The target was a YlxR domain-containing protein from a Chloroflexota bacterium: MTKSRHIPLRSCIACGLKIPKRQLIRIVNTEQSSVTVDIVGREPGRGAYVCRSPNCWGQVFEKGILDRTFKQRISTKDLEPIRTYYQENVARQDS

The starting antibody Fv, numbered sequentially along each chain, was: VH: EVKLEESGAELVRPGASVTLSCAASGYTFTDYYMHWVKQPPVGGLEWIGTLDPEFGPTAYNQNFKGRATLTADKSSSTAYMELRSLTSEDSAVYYCTRRPVPDDDDPEDNYLDYWGQGTSVTVSS VL: DIQMTQSPSSLSASLGGKVTITCQSSQDIRKYVGWYQHKPGKGPRLLIHYSSKLGPDIPSRFSGSGSGRDYSFSISNLEPEDTATYYCLQLLGNSLTFGAGTKLELK

Folding the sequences together gives this model.
């Protein structure tokens, strides 16, 4: 298997920083209008990227950034799987 | 000479915990996700979870969520899986396997090209 | 969760022949499928990735095809060492799903 690839860059929807997409968490709005974390980056749907920073995630949860990004209302219930993922897999490591 | 070397066979009692290891060599440890896969004595392969060696566990199969914990030690290039509250249904061979971390839009870089030899876990009273 | 329905569950075939194994996914997986060979006492071996691409050092008598929800895997010019269990695997989402497997025996 060959590994000669350039590193894809994406912008964080909260702070605008453009960094390698591996350092960002992709949130996808699927074709069924379901919002979920997409670790591999291949889930079909409109994608948004967020830094692992607690400040950026605070904006995502509290400032309606995803509503604006996906151009639809996203309820607290719809966000709960994403909040759980962040709390269990990102925030707990204090990295 | 990529190698994934798994720890030795385990014989444990119901209710106990076990920690399995997978030592990686021959490649850059942090360039690949590490997956853990269960093969029971009867039946097919079942994915357990995924670890990013740089950033920690990324996903778990719901059947194992709350009972499995994936960790890594970057300095030794070793991945670990702790499986808790064991029952006889956990008796199986457990594999580690690597998957390239996505680094561009090439759809071909999405495969499990190297696997460990497997660790046999037997849960008996 | 994406389900993978693999058929048949077992096959018996003659040396030099050809077999075909299929997998159907519960949703479009956009060719994110691989095929793996598994023999007792060893870890699985990658044969095919991205529906049709050969793994490294895999003979061209192994082949794969398909898109959307329907995928096929074939072995031609069957050899004794092809006796094994074969699995499809979807790699689209965050979770990984194996087919139930196909046990192949050579006469």
């Amino acid at each position: 298997m060959t590994k000669s690839r350039h590193i894809p860059l994406r912008s964080c929807i909260a702070c605008g920083l453009k960094i390698p997409k591996r350092q960002l968490i992709r949130i996808v709005n699927t074709e069924q209008s379901s919002v979920t974390v997409d670790i591999v980056g291949r889930e079909p749907g409109r994608g948004a990227y967020v830094c692992r920073s607690p400040n950026c995630w605070g904006q995502v949860f509290e400032k309606g950034i995803l509503d604006r990004t996906f151009k639809q209302r996203i309820s607290t219930k719809d966000l709960e799987p994403i909040r759980t993922y962040y709390q269990e897999n990102v925030a707990r490591q204090d990295s | 000479e990529v190698k994934l070397e798994e720890s030795g066979a385990e014989l444990v009692r119901p209710g106990a915990s076990v920690t399995l290891s997978c030592a990686a060599s021959g490649y850059t440890f942090t360039d690949y996700y590490m997956h853990w896969v269960k093969q029971p004595p009867v039946g097919g392969l079942e994915w357990i979870g995924t670890l990013d060696p740089e950033f920690g566990p990324t996903a778990y199969n719901q059947n194992f969520k709350g009972r499995a914990t994936l960790t890594a030690d970057k300095s030794s290039s070793t991945a670990y899986m702790e499986l808790r509250s064991l029952t006889s249904e956990d008796s199986a061979v457990y594999y580690c396997t690597r998957r390239p971390v996505p680094d561009d839009d090439d759809p071909e870089d999405n495969y499990l090209d190297y696997w460990g030899q497997g660790t046999s876990v037997t849960v008996s009273s | 969760d994406i389900q993978m329905t693999q058929s048949p569950s077992s096959l018996s075939a003659s040396l030099g022949g050809k077999v075909t194994i299929t997998c159907q996914s519960s949703q479009d997986i956009r060719k994110y499928v691989g095929w793996y060979q598994h023999k007792p006492g060893k870890g699985p071996r990658l044969l095919i990735h991205y529906s049709s691409k050969l793994g490294p050092d895999i003979p061209s008598r192994f082949s794969g095809s398909g898109s959307g929800r329907d995928y096929s895997f074939s072995i031609s010019n069957l050899e004794p060492e092809d006796t094994a269990t074969y699995y499809c695997l979807q790699l689209l989402g965050n979770s990984l799903t194996f087919g139930a497997g196909t046990k192949l025996e050579l006469k």

All structures and outcomes below reflect a computational model's reading of the interface, not laboratory measurements.

## Mutant 1: heavy D52L

Heavy D52L reduced predicted binding relative to the starting design. The CDR-H2 aspartate had formed a salt bridge with target R22, which leucine cannot make. The mutant could not be placed reliably, so that explanation remained an inference.

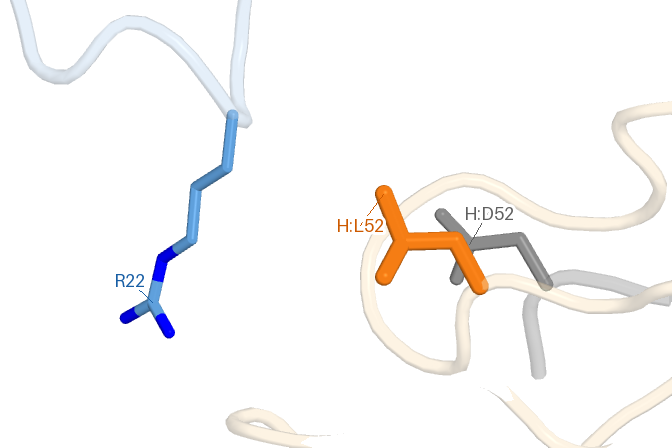
Heavy D52L beside target R22, with the old side chain gray, the new one orange and the target blue. These views use one predicted model apiece and draw its polar contacts as dashes; the text goes by what most predictions agree on, which may be fewer bonds.

## Mutant 2: heavy Y32F

Heavy Y32F left predicted binding essentially unchanged and was not kept. The CDR-H1 tyrosine had only grazed target K3, suggesting little role for its hydroxyl, although the mutant's placement was uncertain.

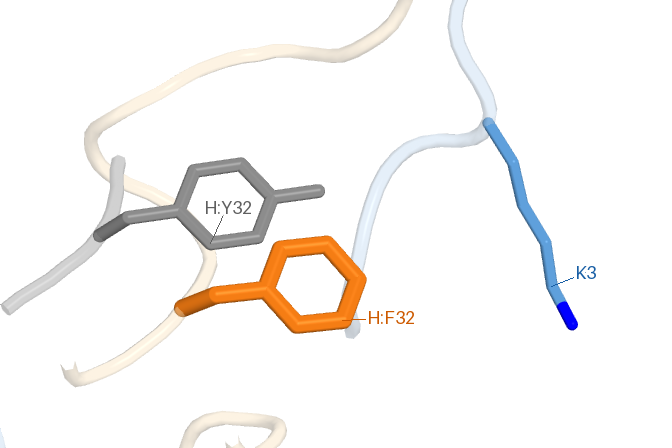
Heavy Y32F beside target K3.

## Mutant 3: heavy F55R

Heavy F55R was predicted to be damaging. The CDR-H2 phenylalanine had rested against target R52. No dependable arrangement emerged for the mutant, but setting one arginine beside another plausibly exchanged packing for repulsion.

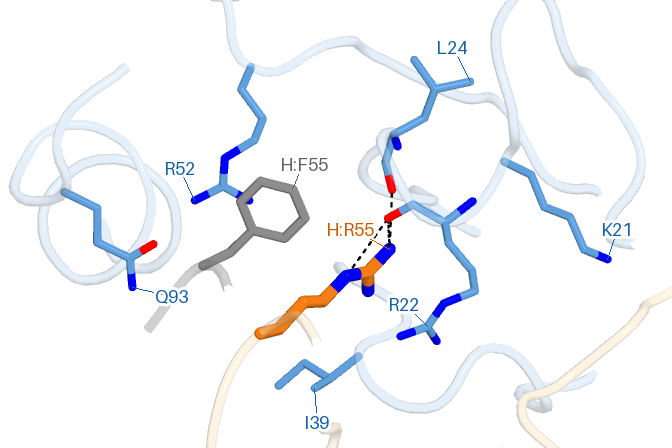
Heavy F55R with target residues including R22, I39 and R52.

## Mutant 4: light N94V

Computed binding went down with light N94V. This CDR-L3 asparagine had hydrogen-bonded to the backbone of target V37 and I39 and lain against D38 and I39. Valine's contacts were unresolved, but its side chain cannot supply such bonds.

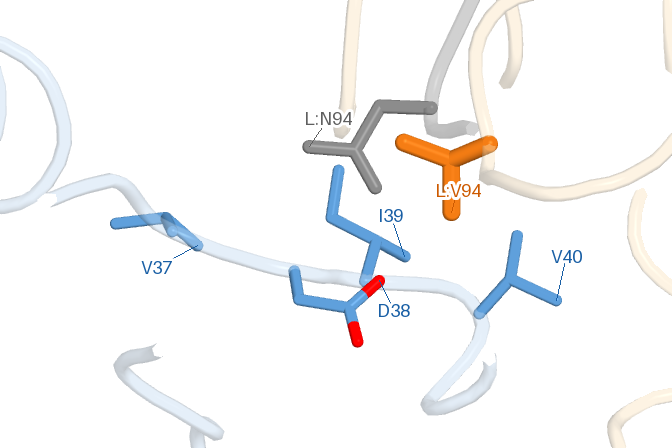
Light N94V, overlaid on the earlier design's pose, with target V37 to V40.

## Mutant 5: light L92M

The modelled interface improved with light L92M, which became the current lead. The CDR-L3 leucine had contacted target R42 and P44, whereas methionine met only P44, perhaps fitting the proline ring better through its flexibility. Elsewhere, heavy D105 gained a salt bridge to target K21, and heavy K65 lost one to target E88.

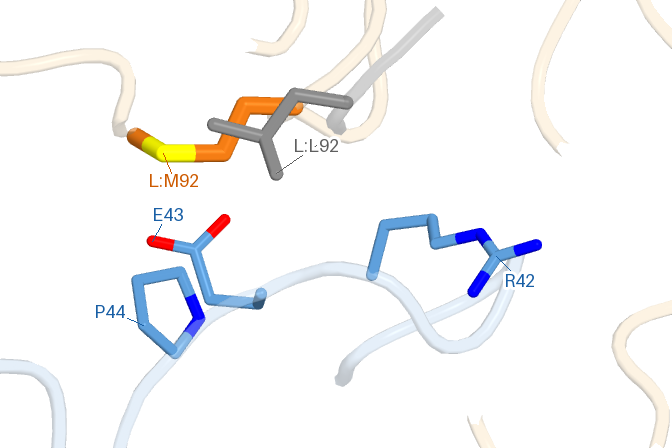
Light L92M with target R42, E43 and P44.

## Mutant 6: light Y32T

Light Y32T was predicted to be tolerated, without benefit, and was not adopted. The CDR-L1 tyrosine had leaned on target R42, while threonine made no lasting contact. Heavy D105 lost salt bridges to target R10 and K21, but new contacts, including a backbone hydrogen bond from heavy P100 to target R42, may have compensated.

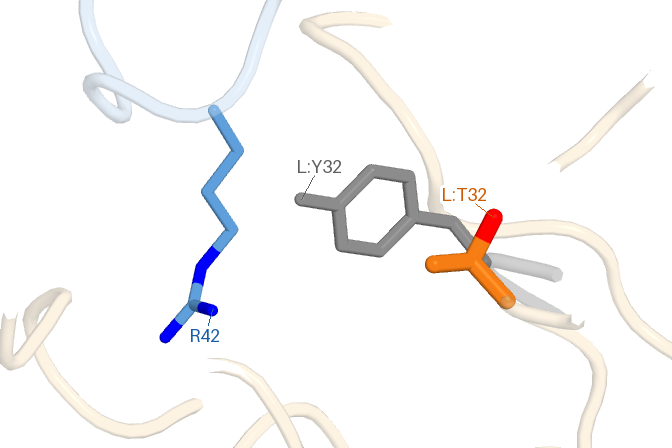
Light Y32T beside target R42.

## Mutant 7: heavy N110Y

With heavy N110Y, the modelled interface deteriorated sharply. The CDR-H3 asparagine had sat against target R42. A bulky ring may have disturbed that fit, although the mutant's position was too uncertain to tell.

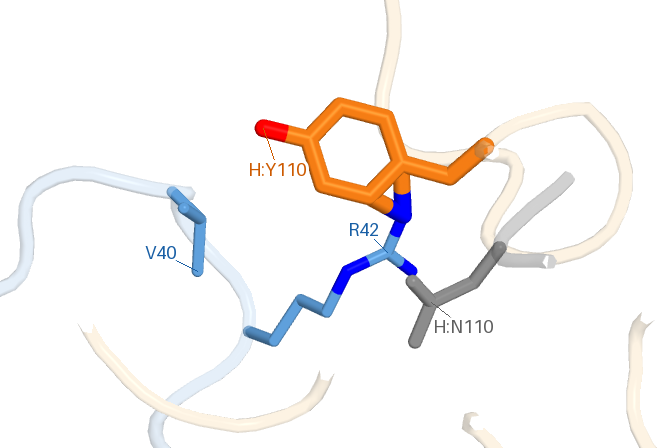
Heavy N110Y with target V40 and R42.

## Mutant 8: heavy P102D

Heavy P102D was expected to enhance affinity greatly and joined light L92M in the current lead. The CDR-H3 proline had only brushed target V40, G41 and R42. Aspartate formed a salt bridge and a backbone hydrogen bond with target K21 and packed against R42, while heavy D105 gained contact with target P8. A negative charge apparently suited this basic patch.

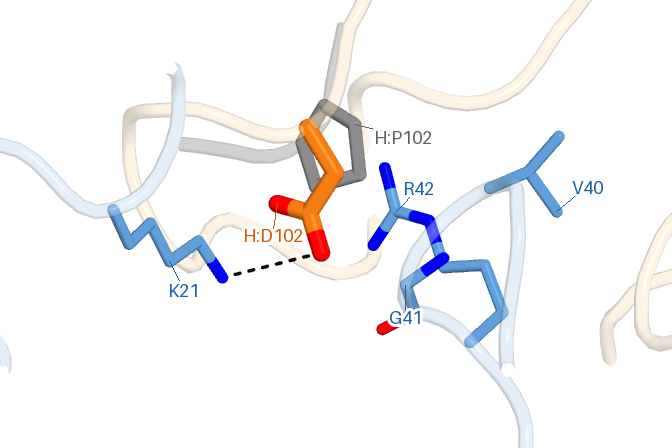
Heavy P102D with target K21, V40, G41 and R42.

## Mutant 9: heavy N110S

Predicted binding was greatly reduced by heavy N110S. Serine hydrogen-bonded to target R42 where asparagine had packed against it. Heavy D109 lost its backbone hydrogen bond to that arginine, and positively charged heavy R99 now lay close to it. Light R30 also lost a salt bridge to target E31. These disruptions probably outweighed the new hydrogen bonding.

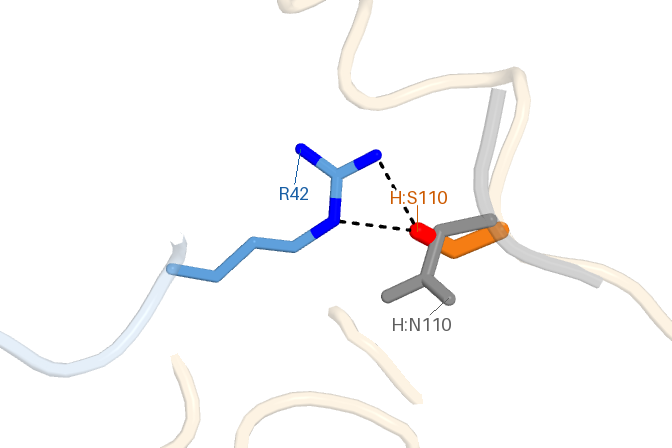
Heavy N110S beside target R42.

## Mutant 10: light L91F

Light L91F was predicted to be severely damaging. The CDR-L3 leucine had made only marginal contact with target R42, and the mutant had no reliable placement, so the contacts did not explain the loss.

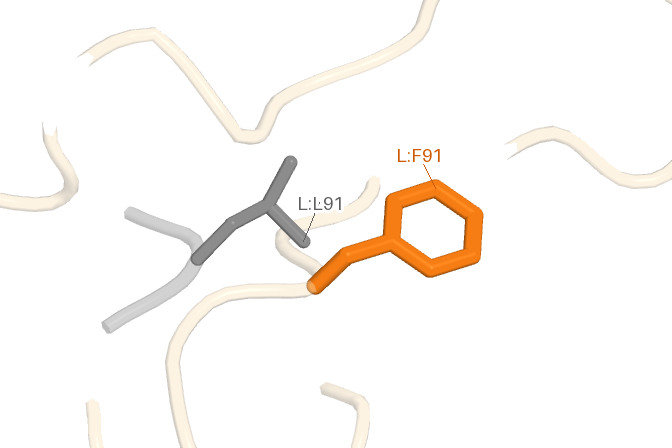
Light L91F, with no target residue near enough to be drawn.

## Mutant 11: heavy D113V

Computed binding went down steeply with heavy D113V. This CDR-H3 aspartate had no persistent target contact, and the mutant complex was poorly defined. Contacts offered no explanation, though the residue may have supported the loop's shape.

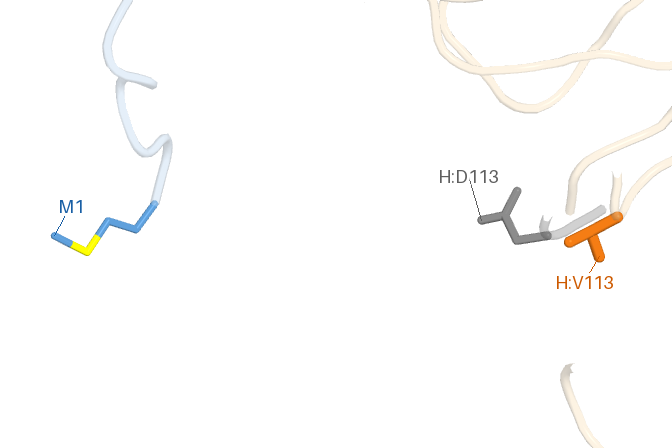
Heavy D113V with target M1.

## Mutant 12: light N94V

Repeated on the current lead, light N94V was expected to reduce affinity greatly. Asparagine had still bonded to the backbone of target V37 and I39. The valine mutant again lacked a trustworthy position, consistent with the loss of a polar anchor.

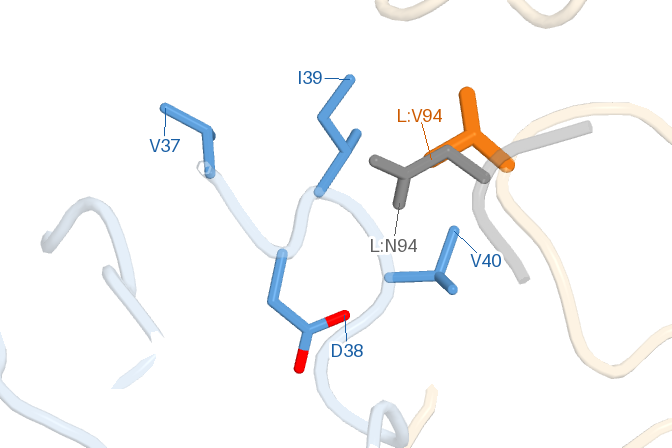
Light N94V with target V37, D38, I39 and V40.

## Mutant 13: heavy P57D

Heavy P57D was predicted to be advantageous and was carried forward. The CDR-H2 proline had scarcely reached target N89. Aspartate formed a salt bridge with target R52, hydrogen-bonded to Y85 and packed against Y85 and N89. The gain probably came from giving these basic and polar groups a complementary partner.

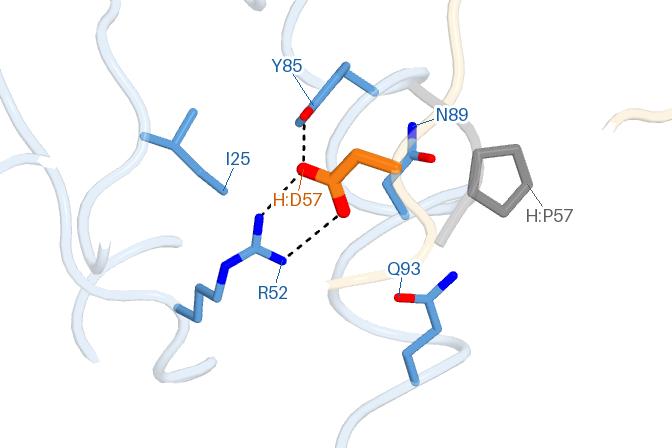
Heavy P57D with target residues including R52, Y85 and N89.

## Mutant 14: heavy N110Y

Heavy N110Y, tried on the updated lead, again lowered predicted binding greatly. Tyrosine retained the packing against target R42, hydrogen-bonded to it and also reached G41. However, heavy Y33 lost its hydrogen bond to the target I39 backbone, and heavy D57 and D105 lost packing with target Y85 and P8, respectively. Accommodating the ring seemed to cost more than it added.

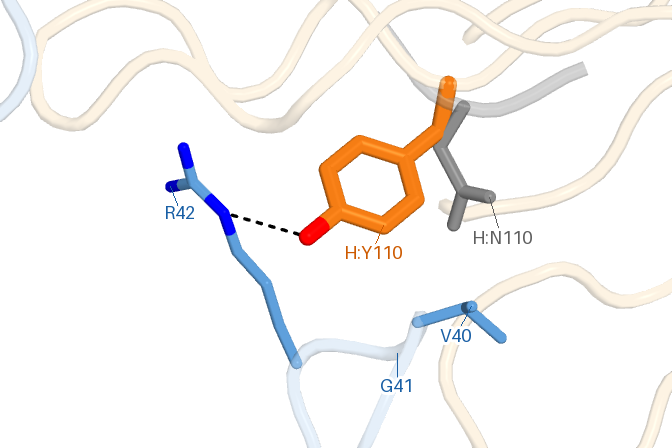
Heavy N110Y with target V40, G41 and R42.

## Mutant 15: light M92L

The reversion light M92L caused the modelled interface to deteriorate, so methionine stayed. Both side chains lay against target P44. The result agreed with the earlier preference for methionine, but the contacts did not reveal its cause.

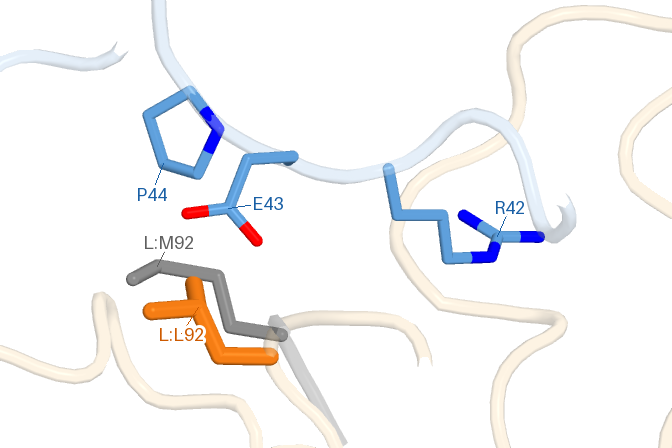
Light M92L with target R42, E43 and P44.

## Mutant 16: light N94S

Light N94S reduced predicted binding. Serine hydrogen-bonded to target D38 and made a backbone hydrogen bond with E43, but asparagine's bonds to the V37 and I39 backbone disappeared. Light Y32 also lost its packing with target R42. Polarity alone appeared insufficient without the amide's reach and geometry.

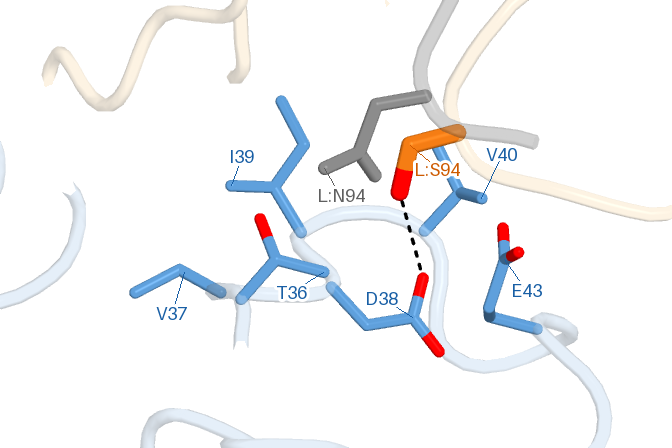
Light N94S with target residues including V37, D38, I39 and E43.

## Mutant 17: heavy D52L

When heavy D52L was repeated on the current lead, computed binding went up and the change was kept. Leucine gave up the salt bridge to target R22 and only skimmed R52. However, heavy D31 and D103 gained salt bridges to target R22, and heavy Y33 gained packing with target I39. This transfer of the arginine to other acidic partners may explain why a previously unfavorable change now helped.

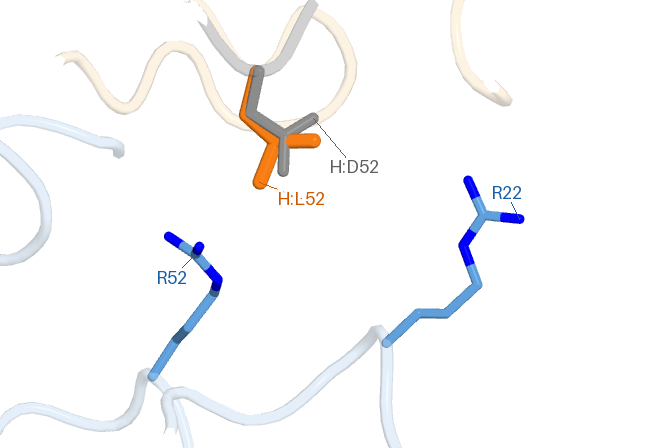
Heavy D52L with target R22 and R52.

## Mutant 18: heavy F55N

The modelled interface deteriorated markedly with heavy F55N. Asparagine preserved the contact with target R52 and the backbone hydrogen bond to Q93, but not the packing against Q23. Heavy D103 also lost packing with target R22. Together with heavy F55R, this suggested a need for the broad, nonpolar ring.

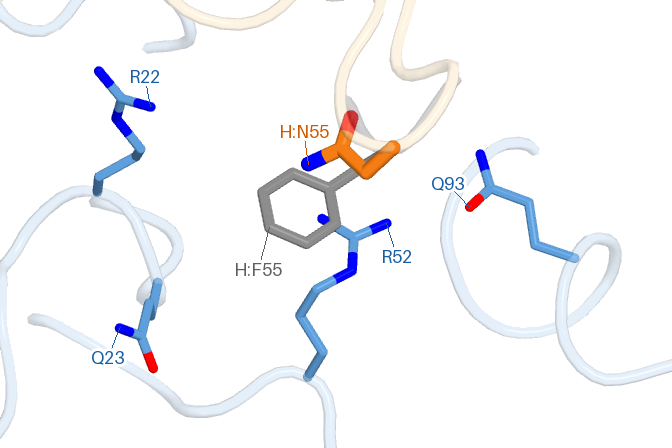
Heavy F55N with target R22, Q23, R52 and Q93.

## Overall best design

The best design combined heavy D52L/P57D/P102D with light L92M. Its interface was modelled with confidence, and predicted binding was greatly improved over the start.

Its sequence was: VH: EVKLEESGAELVRPGASVTLSCAASGYTFTDYYMHWVKQPPVGGLEWIGTLLPEFGDTAYNQNFKGRATLTADKSSSTAYMELRSLTSEDSAVYYCTRRPVDDDDDPEDNYLDYWGQGTSVTVSS VL: DIQMTQSPSSLSASLGGKVTITCQSSQDIRKYVGWYQHKPGKGPRLLIHYSSKLGPDIPSRFSGSGSGRDYSFSISNLEPEDTATYYCLQLMGNSLTFGAGTKLELK

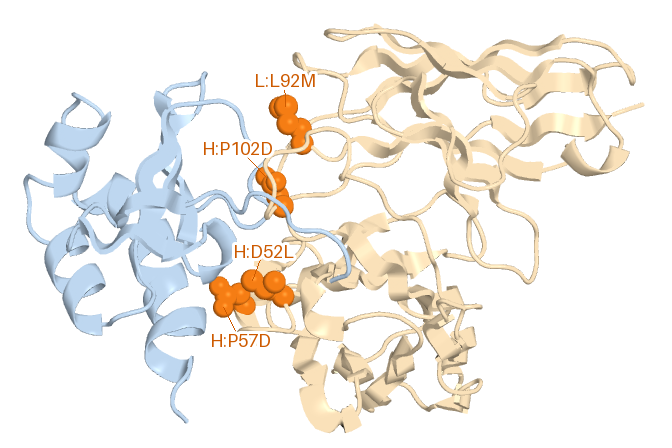
The final complex, with the target pale blue, the binder pale orange and the changed side chains as orange spheres.

## What the predictions favored

The predictions favored acidic side chains facing the target's basic residues. Heavy D102 paired with target K21 and R42, heavy D105 with target R10 and K21, and heavy D57 with target R52. Heavy D31, E54 and D103 shared target R22, and leucine at heavy 52 was favored only in the later background, where that arginine gained other partners.

The remaining positions appeared to depend on shape and hydrogen bonding. The preferred residues were an aromatic heavy F55 against target Q23 and R52, a flexible light M92 against target P44, and two asparagines: light N94 at the target V37 and I39 backbone, and heavy N110 against target R42.

The predictions argued against arginine or asparagine at heavy 55, valine or serine at light 94, and tyrosine or serine at heavy 110, even where new hydrogen bonds formed. They also strongly disfavored light L91F and heavy D113V, so sparse target contact did not make a position safe to change.